The target is a NUDIX hydrolase from Rhizobiaceae.

Target sequence: MPKQTRTYLGRLASATEQLFRGEAIEQFAAICYRKFGDNAVQVLLITSRESGRWIVPKGWPIAKLAPHQVAEREAWEEAGVKGKAKKRPFGFYTYIKTRADGERVPSIVQVHLLEAREIDENFPEQKQRSSQWLPPLEAAVFVREPELKSLLGKVERTVLKPPKV

Starting minibinder sequence: SEEIERLKRKASTLAVLVRNLKEKVAEMEEALGGGVQILPQDKLKAAESLLEQIQKSEDLEEIKRMLKEAFSKVFELIRIAMEAEAAM

All structures and binding effects described here are model predictions, not experimental findings.

What happens when the binder takes three edits together: L to F at position 17, N to D at position 20 and K to R at position 64?

Result: The variant is predicted to bind better and becomes the parent, the design on which further edits are made. In the binder's first helix, F17 keeps leucine's contacts with target L12, A15, T16 and F92 and also reaches L19 and I108. Binder D20 preserves a hydrogen bond to target Y8, while position 64 makes no lasting contact. Fuller packing by the ring is a plausible explanation, but no edit can be credited alone.

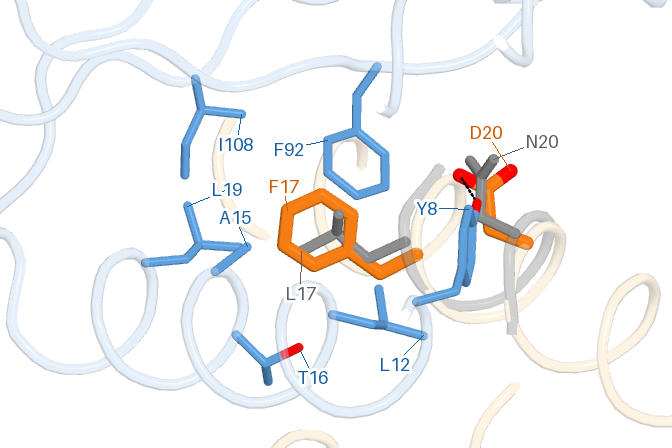
L to F at position 17 and N to D at position 20 near target Y8, L19, F92 and I108, with old side chains gray, new ones orange and target residues blue. Throughout, dashed lines are the polar contacts of just the one model drawn; only those that persist from model to model count as bonds in the text.

What does K to N at position 10 do?

Result: Predicted affinity decreases, and the parent stays. Binder K10, in the first helix, lies against target L19 and hydrogen-bonds to its backbone. Asparagine only grazes target L19 and E26, so it is probably too short to do lysine's job.

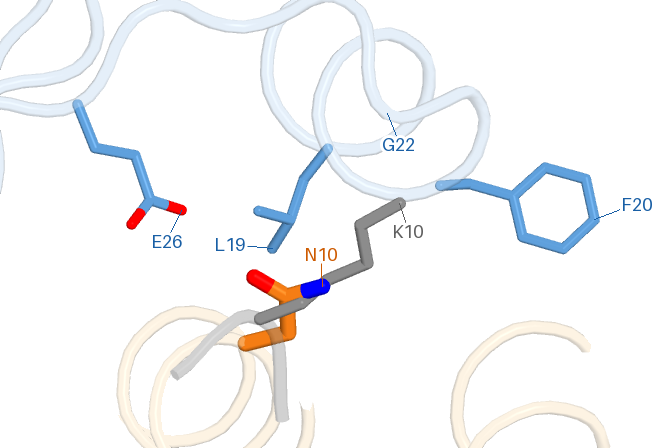
K to N at position 10, beside target L19, F20, G22 and E26.

How does D to L at position 20 fare?

Result: The edit is expected to hurt and is dropped. Binder D20 hydrogen-bonds to target Y8 and rests against F92, whereas leucine cannot form that bond and hardly meets Y8. A hydrogen bond between binder T13 and target E26 also disappears.

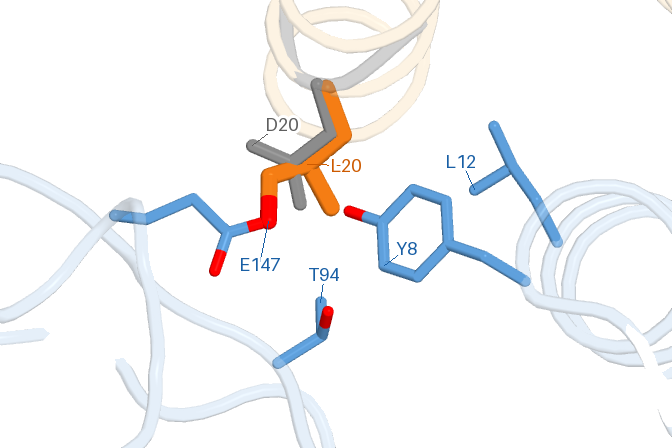
D to L at position 20 near target Y8 and L12, with the parent overlaid on the variant's pose.

What comes of combining F to Q at position 17, F to L at position 75 and E to S at position 85?

Result: The variant is predicted to bind far worse and is set aside. In the parent, F17 fills the hydrophobic patch around target L12 and F92. From the binder's third helix, F75 meets target T16, E17 and F20, and binder E85 meets target L9. The variant cannot be placed reliably, so the loss of aromatic packing is only a likely cause.

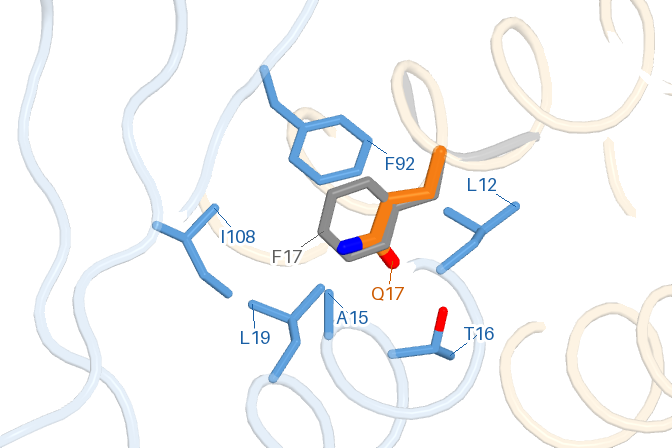
F to Q at position 17, overlaid on the parent's pose among target L12, T16, L19 and F92.

What about F to Y at position 17?

Result: The modelled interaction gets weaker, so phenylalanine stays. Tyrosine keeps most of the ring's contacts but loses target I108. Binder T13 also loses its bond to target E26, and binder R19 its packing against target R88. The added hydroxyl may be unwelcome in such nonpolar surroundings.

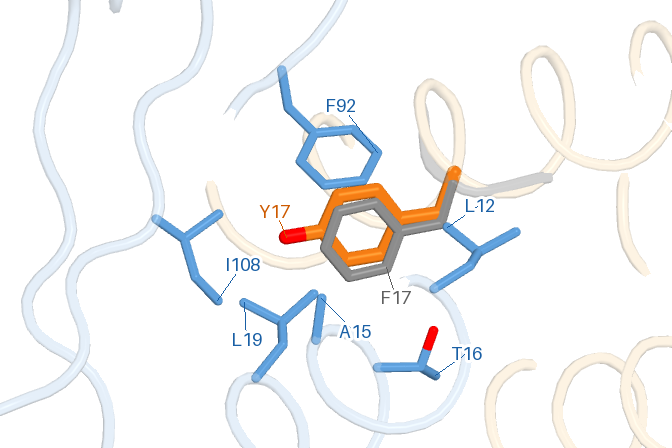
F to Y at position 17, among target L12, L19, F92 and I108.

How does the design respond to R to F at position 19?

Result: This edit is predicted to diminish binding and is not kept. Binder R19, in the first helix, sits against the similarly charged target R88, yet hydrogen-bonds to the backbone of target P89 and F90. Phenylalanine retains only the R88 contact, suggesting that those bonds are worth more than relief from charge repulsion.

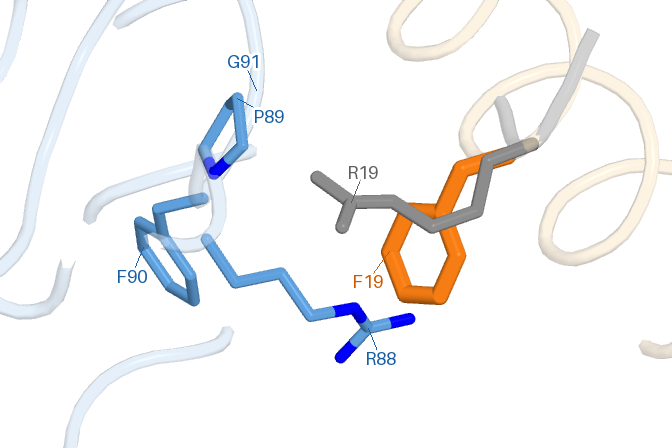
R to F at position 19, beside target R88, P89, F90 and G91.

What is the effect of K to Y at position 24?

Result: Predicted affinity is about the same, and the parent keeps lysine. This first-helix residue touches target L9, and tyrosine adds contact with target Y8. However, binder D20 loses its hydrogen bond to Y8, so gain and loss may cancel.

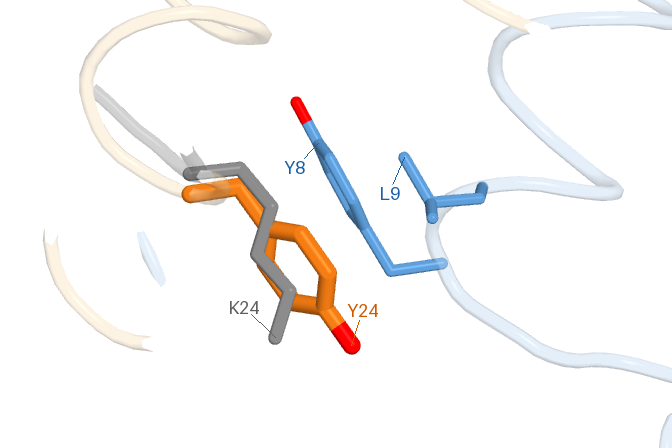
K to Y at position 24, next to target Y8 and L9.

Where does D to I at position 20 lead?

Result: The variant is predicted to bind worse, so aspartate remains. Isoleucine nestles against target Y8, G91 and F92 but cannot hydrogen-bond to Y8. Together with the leucine variant, this suggests that the site prefers a polar partner for the tyrosine, although the position 24 variant lost that bond at no net cost.

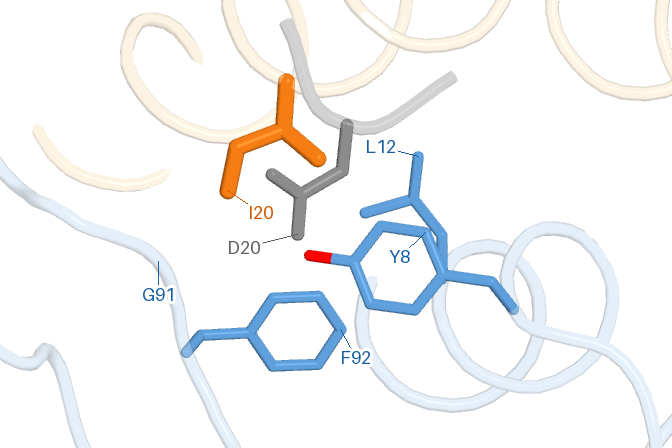
D to I at position 20, near target Y8, L12, G91 and F92.

What follows from I to K at position 78?

Result: Predicted affinity decreases, and the edit is discarded. Binder I78, in the third helix, covers target L12, A13 and T16. Lysine keeps A13 and T16 but loses L12, and its charge probably suits this largely nonpolar surface poorly.

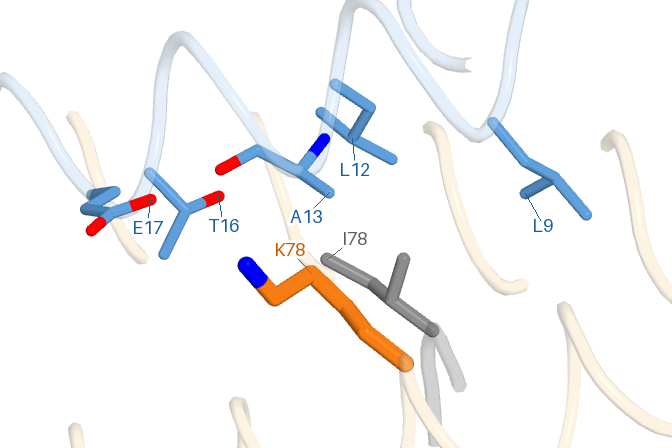
I to K at position 78, facing target L12, A13 and T16.

How does A to S at position 11 turn out?

Result: The edit is predicted to boost binding and joins the parent. Neither alanine nor serine at this first-helix position holds a steady contact with the target, so the contacts do not explain the gain.

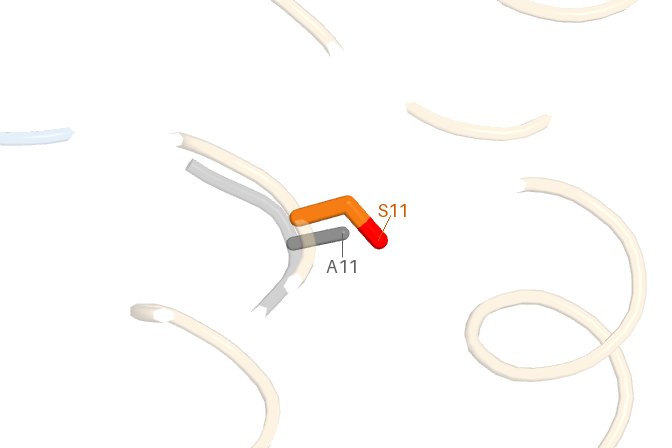
A to S at position 11, with no target residue near enough to draw.

What happens with R to H at position 19, F to S at position 71 and I to K at position 78?

Result: The modelled interaction gets much weaker, and no edit is kept. The variant has no dependable bound arrangement. It replaces binder R19, which bonds to the backbone of target P89, and binder F71, which covers target T16, L19 and F20 from the third helix. Lysine at position 78 is already unfavorable alone, but the shares of the other edits are unknown.

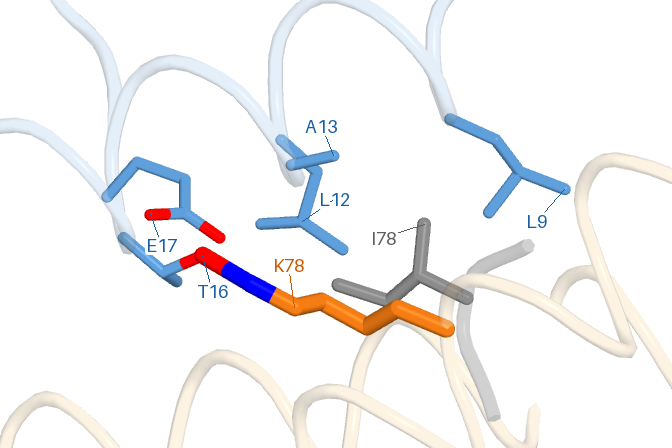
I to K at position 78, shown with target L9, L12, A13, T16 and E17.

And F to Q at position 17 with R to W at position 19 and E to D at position 23?

Result: Predicted affinity decreases sharply, leaving the parent in place. The binder shifts, and its Q17 touches target L12 and hydrogen-bonds to T16 without covering the rest of the patch. Binder W19 meets target K64 instead of R88 and P89, and binder D23 lacks glutamate's faint contact with target K154. Binder R9 and T13 also lose their links to target E26, so the damage appears spread along the first helix.

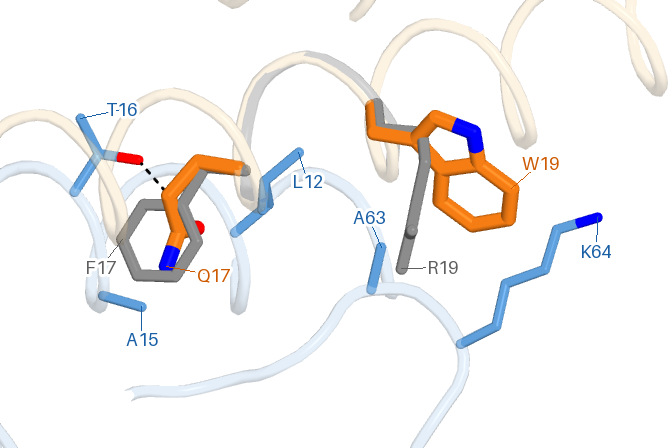
F to Q at position 17 and R to W at position 19 near target L12, T16 and K64, with the parent overlaid on the variant's pose.

What does L to E at position 21 bring?

Result: It is expected to hurt badly and is rejected. Binder L21, in the first helix, rests against target L12, and with glutamate no trustworthy pose emerges. Burying a carboxylate against leucine would cost it its surrounding water, which may explain why a modest contact matters so much.

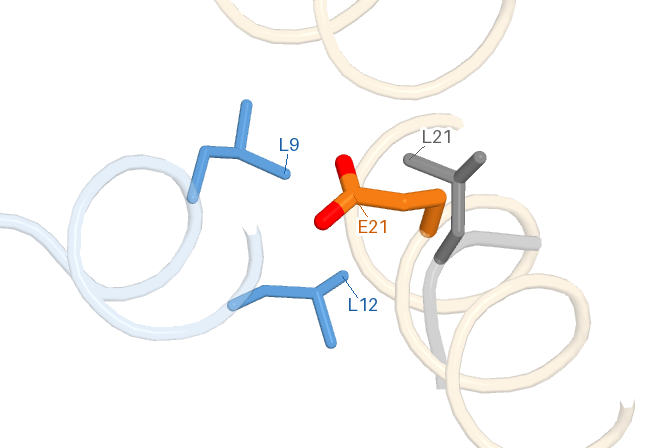
L to E at position 21, overlaid on the parent's pose beside target L9 and L12.

How about S to E at position 12?

Result: Predicted affinity increases, and this variant becomes the parent. Neither side chain at this first-helix position engages the target consistently, and the only other contact change is that binder M82 leaves target Q4. The contacts offer no clear reason for the improvement.

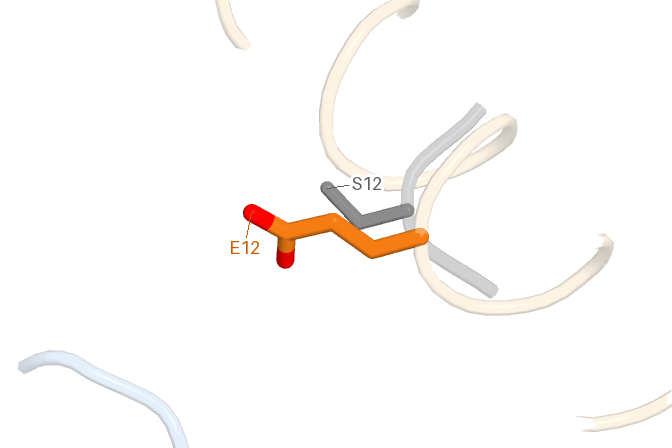
S to E at position 12, with no target residue close enough to appear.

What is the joint effect of R to G at position 9, K to Y at position 10 and A to D at position 81?

Result: The variant is predicted to bind far worse and is not carried forward. In the parent, R9 forms a salt bridge with target E26, lies against F28 and hydrogen-bonds to Q110. Binder K10 holds target L19, and binder A81 touches target L9. The variant's placement is uncertain. Lost polar bonds, a helix-loosening glycine and a charge beside target L9 could each contribute.

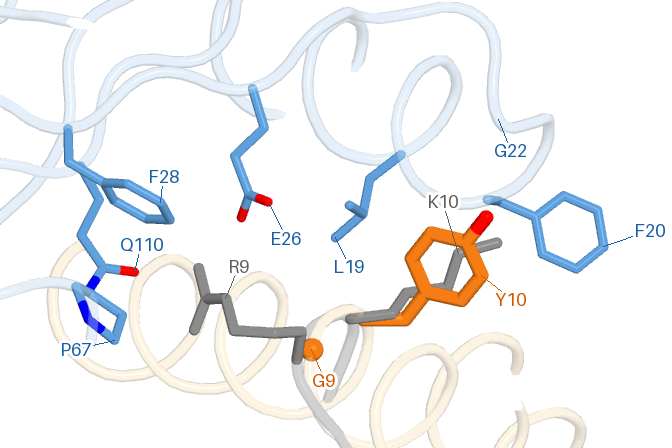
R to G at position 9 and K to Y at position 10, overlaid on the parent's pose near target L19, E26, F28 and Q110.

How does F to Y at position 75 compare with the parent?

Result: The modelled interaction gets far weaker, so F75 stays. Phenylalanine lies across target T16, E17 and F20, whereas tyrosine contacts A13 instead. Binder K68 gains contact with target F20, but binder R9, K10 and V16 all lose interactions. The hydroxyl seems to displace the ring and disturb the wider interface.

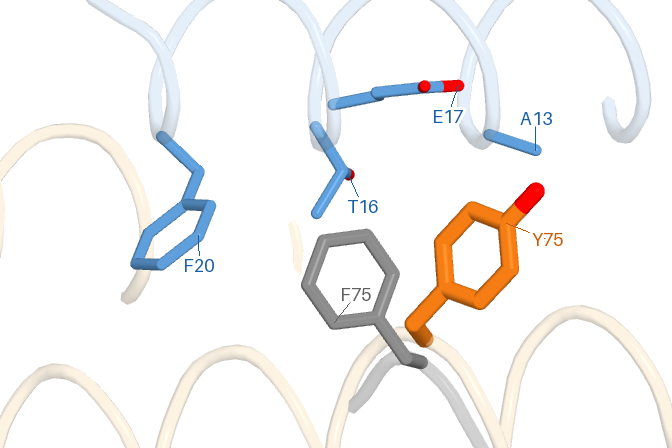
F to Y at position 75, beside target A13, T16, E17 and F20.

What happens with I to Y at position 78?

Result: This edit is predicted to diminish binding greatly and is dropped. Tyrosine keeps target L12, A13 and T16 and even adds a hydrogen bond to T16. Yet binder D20 loses its packing against target Y8, and binder L21 parts from target L12. The bulky ring may crowd its neighbors out of place.

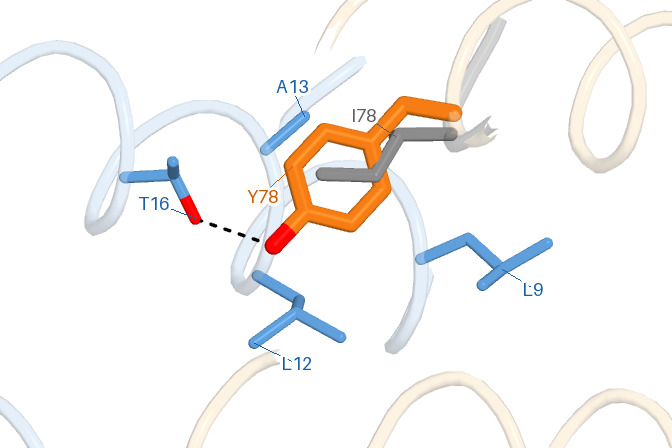
I to Y at position 78, facing target L9, L12, A13 and T16.

What do F to Y at position 17, K to M at position 24 and M to I at position 28 do together?

Result: They are expected to hurt severely, and the parent stands. Binder M24 adds contact with target L12, but binder Y17 loses target F92 and I108, and binder I28 scarcely reaches target L9. The binder shifts, and its R9 loses the salt bridge to target E26 along with contacts to F28 and Q110. Tyrosine at position 17 costs less in the earlier parent, so the other edits may add to the harm.

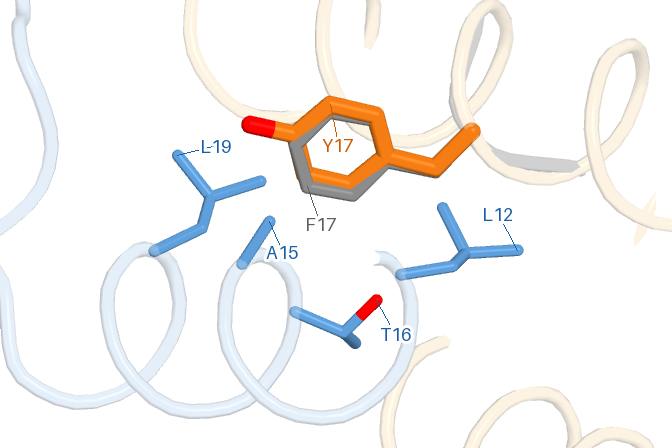
F to Y at position 17 near target L12, A15, T16 and L19, with the parent overlaid on the variant's pose.

The best design is predicted to bind far better than the start, with a confidently modelled interface. It carries A to S at position 11, S to E at position 12, L to F at position 17, N to D at position 20 and K to R at position 64.

Final sequence: SEEIERLKRKSETLAVFVRDLKEKVAEMEEALGGGVQILPQDKLKAAESLLEQIQKSEDLEEIRRMLKEAFSKVFELIRIAMEAEAAM

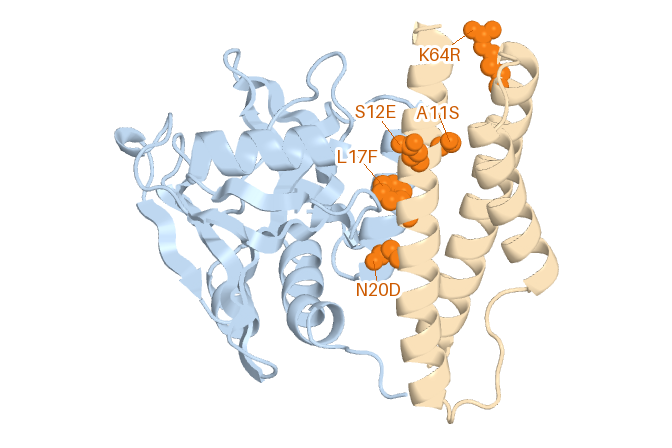
The whole final complex, with the target pale blue, the binder pale orange and side chains that differ from the start as orange spheres.

The predictions favor a binder that covers the target helix from Y8 to F20 with well-fitted hydrophobic side chains. Binder F17 is central, reaching from that helix to target F92 and I108, and is supported by binder L21, F71, F75 and I78.

Around this core, they favor polar side chains that reach specific partners: binder R9 for target E26 and Q110, binder K10 and R19 for the target backbone at L19 and P89, and binder D20 for target Y8. Binder S11 and E12 are also expected to help, though they make no steady contact.

The predictions disfavor charge at binder positions 21 and 78, tyrosine at 17, 75 and 78, a short side chain at 10, and hydrophobic replacements for the hydrogen-bonding residues at 19 and 20.